# Editing a nanobody against poly [ADP-ribose] polymerase

The target is poly [ADP-ribose] polymerase from Clupeocephala, possibly a single domain of it.

Target sequence: YQTEYCLGNTAARCSRYLKSYIMYHGTTLQNAIRIMNEGFSPSYDGMLGPGVYVTRSFEKASHYPVNSNGERLAVLKLVVRVGRVKRINYQDHPLQKTWYRYGYDTAWVPPNCGMVNSGLEENCVYDPRRITVLDVIPNNRFW

Starting nanobody, numbered sequentially rather than by an antibody scheme: EVQLVESGGGVVQPGGSLRLSCVASRIGFRIDTAAWYRQTPGNQRDWLATIFESDITMYADSVKGRFTVSRDNAKNTVYLQMNSLRPEDTALYYCRDIRYDYWGQGTLVTVSS

Predicted complex (target, then binder):
């Protein structure tokens, strides 16, 4: 991870657990508006278990959702307080779906570790309150 | 450390208008996504309005149509225009920088006859 800023601390001294990162979430424009008003709803059945799935890759986010039926799409620009991060770098890792029970706030699949066919990173944030929307960006893929 | 500074509060009659301003204390700190809140004694802060980096705006139902959030990027200033003020709008008004979670000390608005 690259540190974006340290919440409540000087830039010279940043706790790993206070780090925030710019991340992205691709969705429909209608769902983006709902998220801005109501907050994120966690997934319960994802590869990394329950949470909100986000990425530091704008490009990856811009390809989601894969099944939109011609709906207008958007990418949400986020600040994410990642907290304590668990690296999950192989399939069937013992904590792959249980990391949040062991004091971790975010699970991270590194790029090109063999878990994701695209080779692009993935993050799962257990508590949606760690995620704040900074902007909404129209996604040109279907505009 | 960055401190946000609200100004423009005061006493106004019902039906009147006020414009609040919010600036950063540190030269070079840019306010991008910002929100306004208000607080009455004994209560938690209530969210009122947000302006995003793209200038998209959102409002709480209680102020929609009466309050307008805006910004002047050249002055690095965020505004809250409050129209059709009511006695229940009496509160301490806060500006919040969303990205870094900085707050101001608040500016008092009193709406009374």
């Amino acid at each position: 991870y690259q540190t974006e800023y340290c919440l409540g601390n000087t830039a010279a001294r940043c706790s790993r657990y206070l780090k925030s990162y710019i991340m992205y979430h691709g969705t429909t424009l209608q769902n983006a508006i709902r998220i801005m008003n109501e907050g994120f709803s966690p997934s319960y059945d994802g590869m990394l278990g329950p949470g909100v799935y986000v990425t530091r890759s704008f490009e990856k986010a811009s390809h989601y959702p894969v099944n939109s039926n011609g709906e207008r799409l958007a990418v949400l620009k986020l600040v994410v307080r990642v907290g304590r991060v668990k690296r999950i770098n192989y399939q069937d890792h013992p904590l792959q779906k249980t990391w949040y029970r062991y004091g971790y706030d975010t699970a991270w699949v590194p790029p090109n570790c063999g878990m994701v066919n695209s080779g692009l990173e993935e993050n799962c944030v257990y508590d949606p309150r760690r995620i704040t929307v900074l902007d909404v960006i129209p996604n040109n893929r279907f505009w | 450390e960055v401190q946000l500074v609200e100004s423009g509060g005061g006493v106004v009659q019902p039906g009147g208008s006020l414009r609040l301003s919010c600036v950063a204390s540190r030269i070079g700190f840019r306010i991008d996504t910002a929100a306004w809140y208000r607080q009455t004694p004994g209560n938690q802060r209530d969210w009122l309005a947000t302006i995003f980096e793209s200038d998209i705006t959102m409002y709480a139902d209680s102020v929609k149509g009466r309050f307008t959030v805006s910004r002047d990027n050249a002055k690095n200033t965020v505004y809250l225009q409050m129209n059709s003020l009511r006695p229940e709008d009496t509160a301490l008004y806060y500006c919040r920088d969303i990205r870094y979670d900085y707050w101001g000390q608040g500016t008092l608005v009193t709406v009374s006859s």

All structures and binding changes here are computational predictions, and none is confirmed by measurement.

## Trial 1: T33N/F52Q/E53Y

Problem: Assess whether T33N/F52Q/E53Y, spanning the binder's CDR1 and CDR2 loops, damages binding to the target.

Solution: It does; predicted binding suffers. The edits put amides in place of a threonine and an aromatic ring, and trade a negative charge for a bulky tyrosine. Neither design can be placed reliably on the target, so contacts cannot explain the loss, and no single edit can be blamed. The starting design remains the running best.

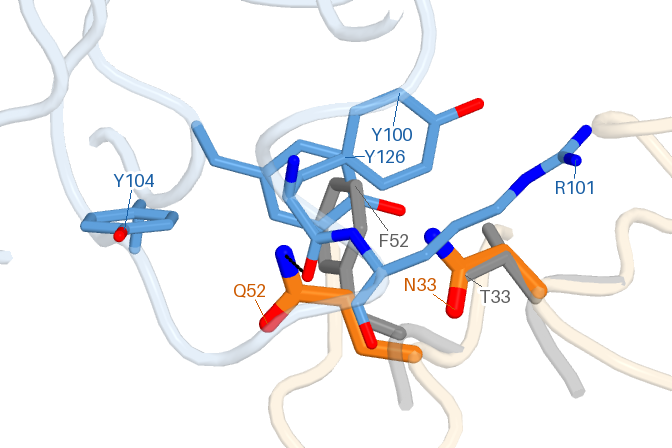
F52Q and T33N, with the old binder laid onto the new pose, showing old side chains in gray, new ones in orange and target Y100, R101, Y104 and Y126 in blue. Each close-up shows one of several predicted models, with close polar atoms joined by dashes; the discussion ignores those that don't recur across predictions.

## Trial 2: T33S

Problem: Does T33S, in CDR1, cost us anything in binding?

Solution: No cost; predicted binding holds about level. Serine keeps threonine's hydroxyl and drops its methyl group, which suggests that the methyl matters little at this stage. There is no dependable pose to check this against, and the edit is not carried forward.

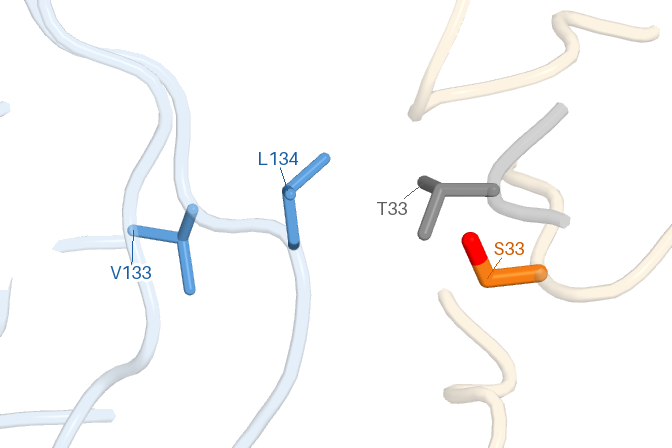
T33S with target V133 and L134.

## Trial 3: Y100I

Problem: Does Y100I, in the binder's CDR3, compromise binding relative to the running best?

Solution: Yes, it is predicted to. Isoleucine is hydrophobic but has neither tyrosine's flat ring nor its hydroxyl. With the docking uncertain before and after, either loss could matter.

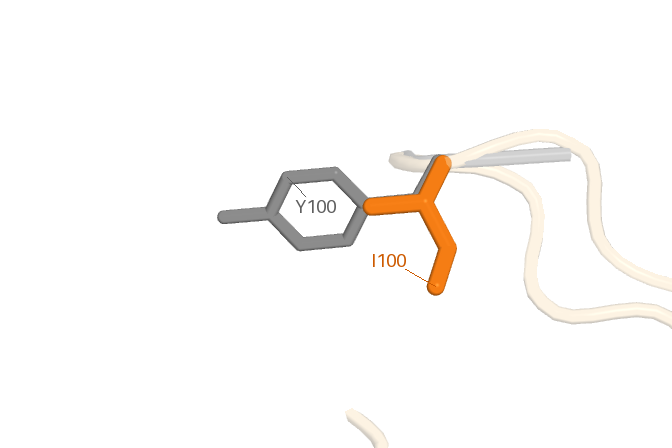
Y100I, with the old binder laid onto the new pose and no target residue near enough to draw.

## Trial 4: Y100K

Problem: Does Y100K leave the binder's affinity intact?

Solution: No, predicted affinity drops. Lysine puts a flexible, positively charged chain at this CDR3 position, and the binding mode stays unresolved. Since uncharged isoleucine also does worse, losing tyrosine is a simpler explanation than gaining a charge.

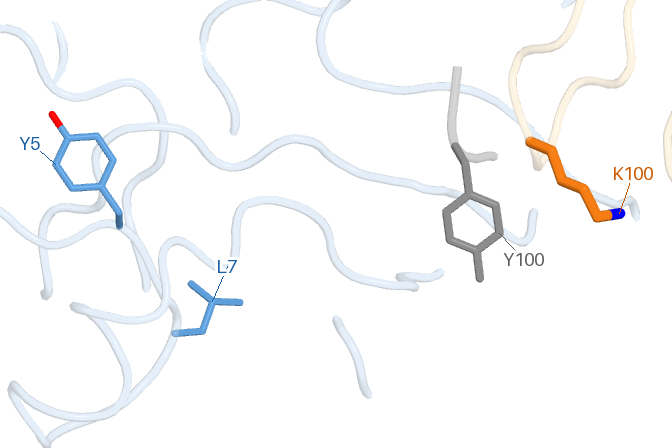
Y100K with target Y5 and L7.

## Trial 5: E53H

Problem: Is E53H, in CDR2, an upgrade?

Solution: No, it is a predicted downgrade. Histidine replaces a negative carboxylate with a mostly neutral ring. Trial 1 also removes this charge, so the acid may be useful, although neither trial gives a trustworthy view of its partners.

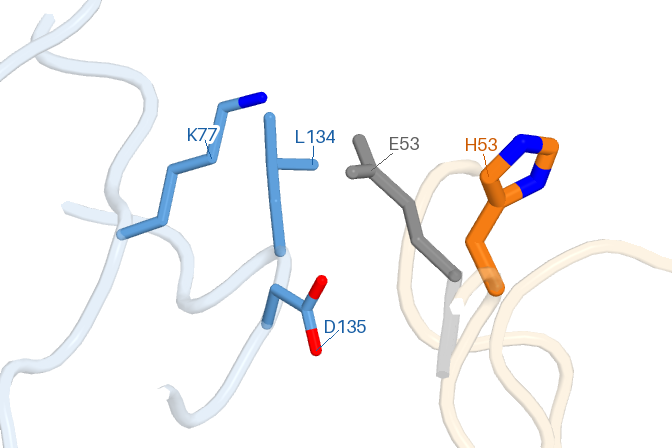
E53H with target K77, L134 and D135.

## Trial 6: Y100M

Problem: Assess whether Y100M, in CDR3, damages binding.

Solution: It does; modelled binding weakens. Methionine can mould itself to many nonpolar surfaces, yet it does not stand in for tyrosine here. The placement is too uncertain to show why, but hydrophobicity alone appears insufficient.

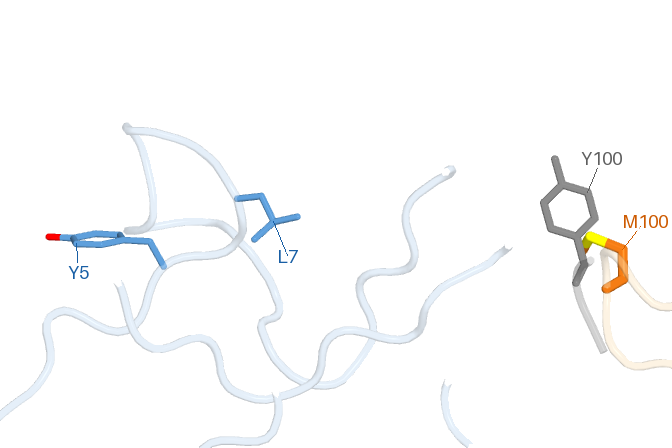
Y100M with target Y5 and L7.

## Trial 7: Y100V

Problem: Does Y100V cost us anything in binding to the target?

Solution: Yes, some predicted binding is lost. Small, branched valine joins isoleucine, lysine and methionine in falling short at this CDR3 position. All lack tyrosine's ring and hydroxyl, which might support the loop's shape, though no reliable complex confirms that. The starting design is still the running best.

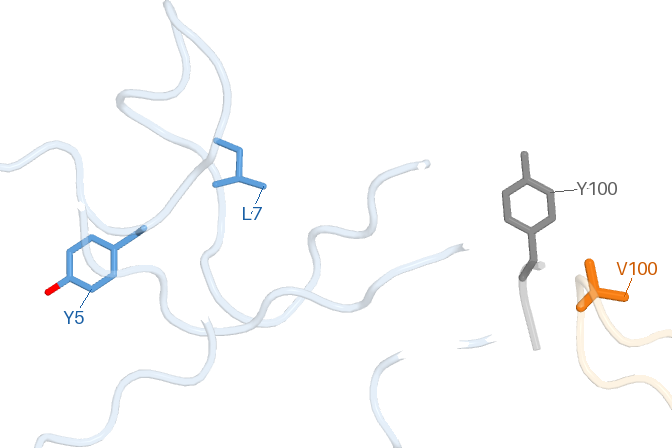
Y100V with target Y5 and L7.

## Trial 8: M58R

Problem: Does M58R, in CDR2, compromise binding relative to the running best?

Solution: No, it is a predicted improvement. The binder, previously without a clear placement, now settles against the target. Its R58 rests on target M36 and hydrogen bonds to both the M36 backbone and neighbouring N37, in a helical stretch.

Arginine offers a long chain for packing, as methionine does, but ends in hydrogen bond donors that methionine lacks. That combination plausibly anchors the binder on a patch with both nonpolar and polar groups. M58R is carried forward.

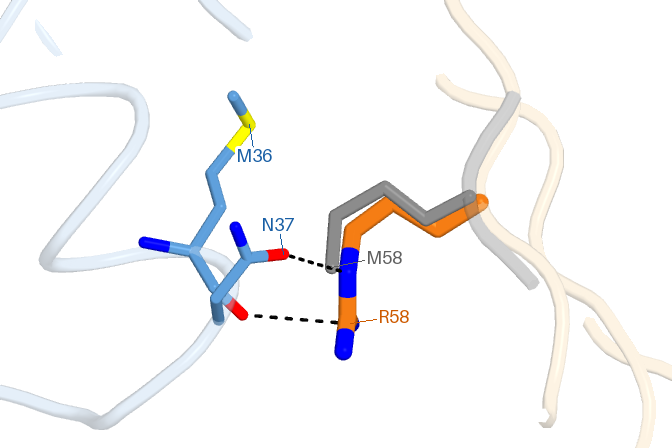
M58R with target M36 and N37.

## Trial 9: F52Y

Problem: Does F52Y, in CDR2, leave the binder's affinity unchanged?

Solution: No, predicted affinity actually increases, and by a large margin. In the running best, binder F52 lies against target M36 and the strand residues V133, L134 and D135. Y52 touches the same residues, so the contacts do not explain the size of the gain.

Tyrosine preserves the ring and adds a hydroxyl, which may suit this partly polar surface, although no new hydrogen bond appears for it. The running best now carries F52Y/M58R.

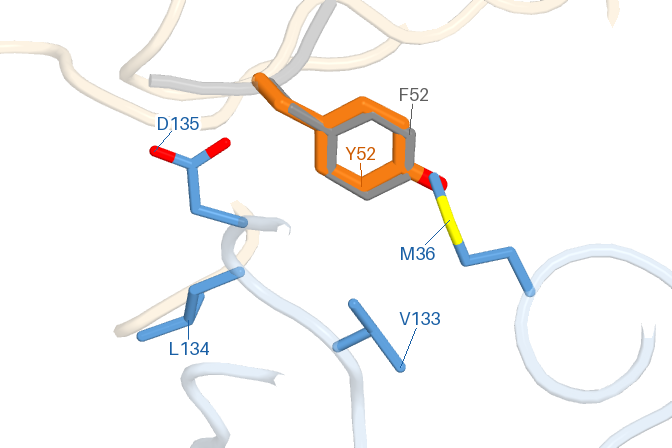
F52Y with target M36, V133, L134 and D135.

## Trial 10: R30S

Problem: Is R30S, in CDR1, an upgrade?

Solution: No, it is computed to be a downgrade. Neither arginine nor serine makes a lasting contact with the target from this position, so direct interactions offer no explanation. A change in overall charge or loop behaviour is possible. The running best keeps R30.

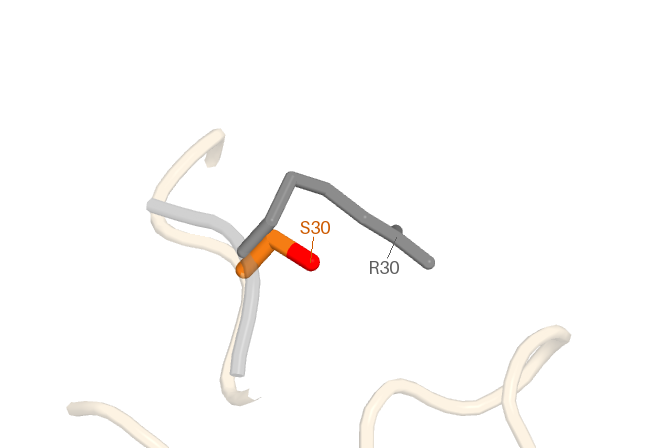
R30S, with no target residue close enough to draw.

## Trial 11: E53I/I98V/R99F

Problem: Assess whether E53I/I98V/R99F, across CDR2 and CDR3, damages binding.

Solution: It does; predicted binding suffers severely. In the running best, binder E53 forms a salt bridge with target K77 and also sits against target D135, despite their like charges. Binder I98 contacts target T132 and L134, while binder R99 lies against target I22 and L134.

The variant has no well-defined pose. Isoleucine at position 53 would remove any repulsion from D135, but it also forfeits the salt bridge, and the CDR3 edits reshape side chains used for packing. Any of these could contribute, and none is kept.

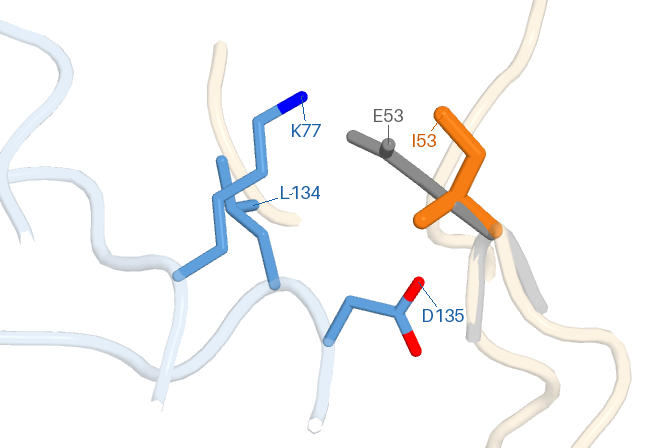
E53I, with the variant laid onto the earlier design's pose beside target K77, L134 and D135.

## Trial 12: Y52V/E53D/R58N

Problem: Does Y52V/E53D/R58N, all within CDR2, cost us anything in binding?

Solution: Yes, a great deal of predicted binding is lost, and the binder no longer docks convincingly. Valine removes the ring that spans target M36 and V133 to D135. Aspartate keeps the negative charge but has less reach toward target K77. Asparagine can hydrogen bond, but may be too short to engage target M36 and N37 as arginine does.

All three side chains shrink, so lost reach is a reasonable inference, though their shares cannot be separated. The running best stands.

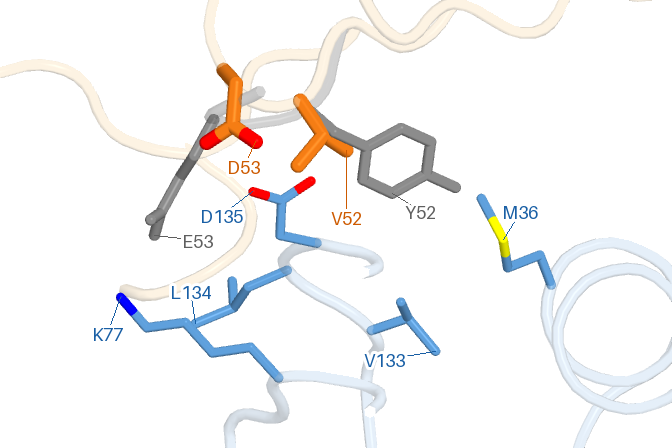
Y52V and E53D, with the variant laid onto the earlier design's pose beside target M36, K77, V133, L134 and D135.

## Trial 13: Y52G/E53P/R99W

Problem: Does Y52G/E53P/R99W, in CDR2 and CDR3, compromise binding relative to the running best?

Solution: Yes, it compromises modelled binding badly, and the pose becomes uncertain. Glycine leaves no side chain to replace the packing of binder Y52. Proline cannot pair with target K77 and constrains the backbone, while tryptophan puts rigid bulk where flexible R99 meets target I22 and L134. Lost contacts, loop distortion and crowding are all possible causes. The edits are dropped.

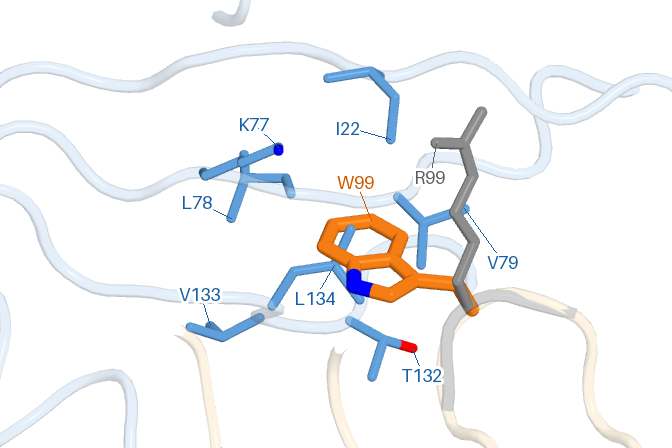
R99W, with the variant laid onto the earlier design's pose beside target I22, K77, L78, V79, T132, V133 and L134.

## Trial 14: T33Y

Problem: Does T33Y, in CDR1, leave the binder's affinity intact?

Solution: No, predicted affinity drops sharply. Binder T33 nestles against target L134 and hydrogen bonds to its backbone, whereas the Y33 variant cannot be placed with confidence.

Tyrosine also has a hydroxyl, but carries it much farther out on a bulky ring. Close approach to this strand probably calls for a small side chain, which fits the tolerance of serine in the starting design. T33 stays.

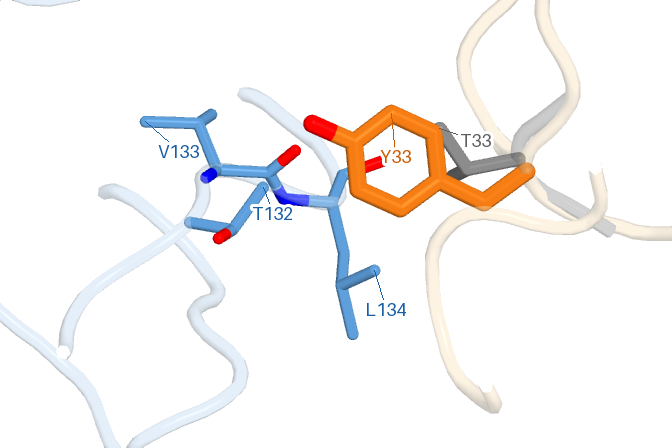
T33Y, with the variant laid onto the earlier design's pose beside target T132, V133 and L134.

## Trial 15: R30S/D32L/I98A

Problem: Is R30S/D32L/I98A, across CDR1 and CDR3, an upgrade?

Solution: Yes, it is a predicted upgrade. Binder positions 30 and 32 have no persistent target contact before or after. At position 98, isoleucine's packing against target T132 and L134 gives way to an alanine that only grazes those residues and target V79.

These contacts do not account for the gain. Altered loop shape or relieved crowding might, but no edit can be credited individually, and R30S alone does worse in trial 10. All three enter the running best together.

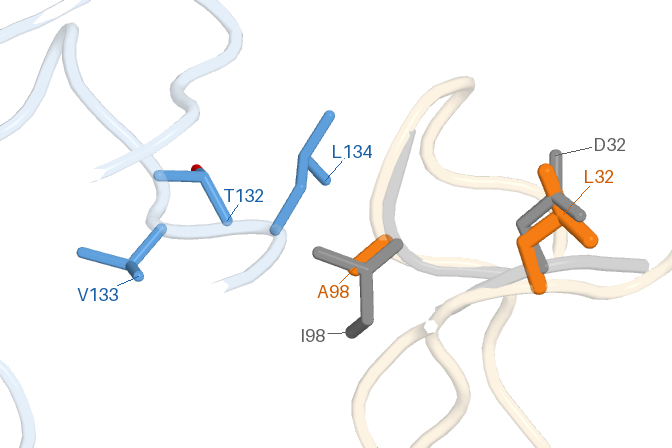
I98A and D32L with target T132, V133 and L134.

## Trial 16: Y52R

Problem: Assess whether Y52R, in CDR2, damages binding.

Solution: It does; predicted binding suffers heavily. Binder Y52 covers target M36, V133, L134 and D135, and with arginine there the model finds no reliable placement. Pairing with acidic D135 might look attractive, but the rest of that patch is nonpolar and probably suits an aromatic ring better than a flexible, charged chain. Y52 is retained.

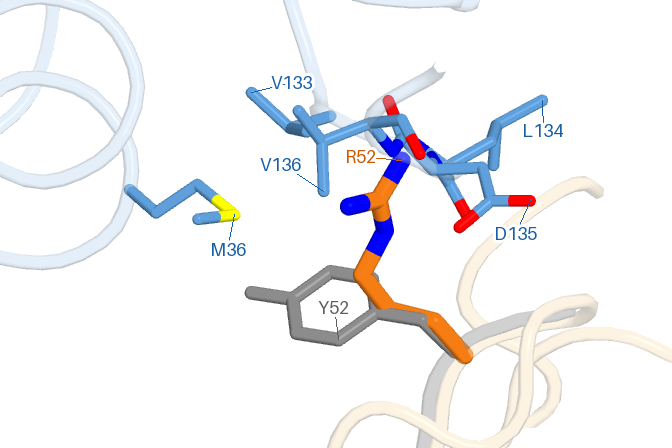
Y52R, with the variant laid onto the earlier design's pose beside target M36, V133, L134, D135 and V136.

## The design carrying R30S/D32L/F52Y/M58R/I98A

The overall best is the design from trial 15. It has a confidently modelled interface and is predicted to bind far better than the starting nanobody.

Final sequence: EVQLVESGGGVVQPGGSLRLSCVASRIGFSILTAAWYRQTPGNQRDWLATIYESDITRYADSVKGRFTVSRDNAKNTVYLQMNSLRPEDTALYYCRDARYDYWGQGTLVTVSS

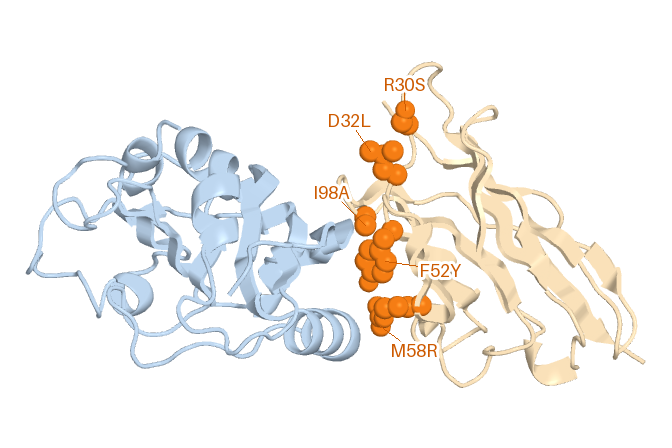
The whole final complex, with the target in pale blue, the binder in pale orange and side chains that differ from the start as orange spheres.

The predictions favor a binder that engages both the target's T132 to D135 strand and its helical M36 and N37, chiefly through CDR2. They favor tyrosine at binder position 52 to span strand and helix, and arginine at 58 to combine packing with hydrogen bonds to the helix. Glutamate at 53 supplies a salt bridge to target K77. Binder S54, never edited, hydrogen bonds to target D135 through both backbone and side chain.

Outside CDR2, they favor a small hydroxyl-bearing residue at 33 to meet the backbone of target L134. Binder R99 provides packing against target I22 and L134, though no trial isolates its value. S30, L32 and A98 are supported only as a set.

The predictions argue against bulk at binder position 33, losing the ring at 52, removing the acid at 53, or shortening 52, 53 and 58 together. They also favor keeping binder Y100: it is not among the final interface contacts, yet every replacement tried in the starting design lowers predicted binding.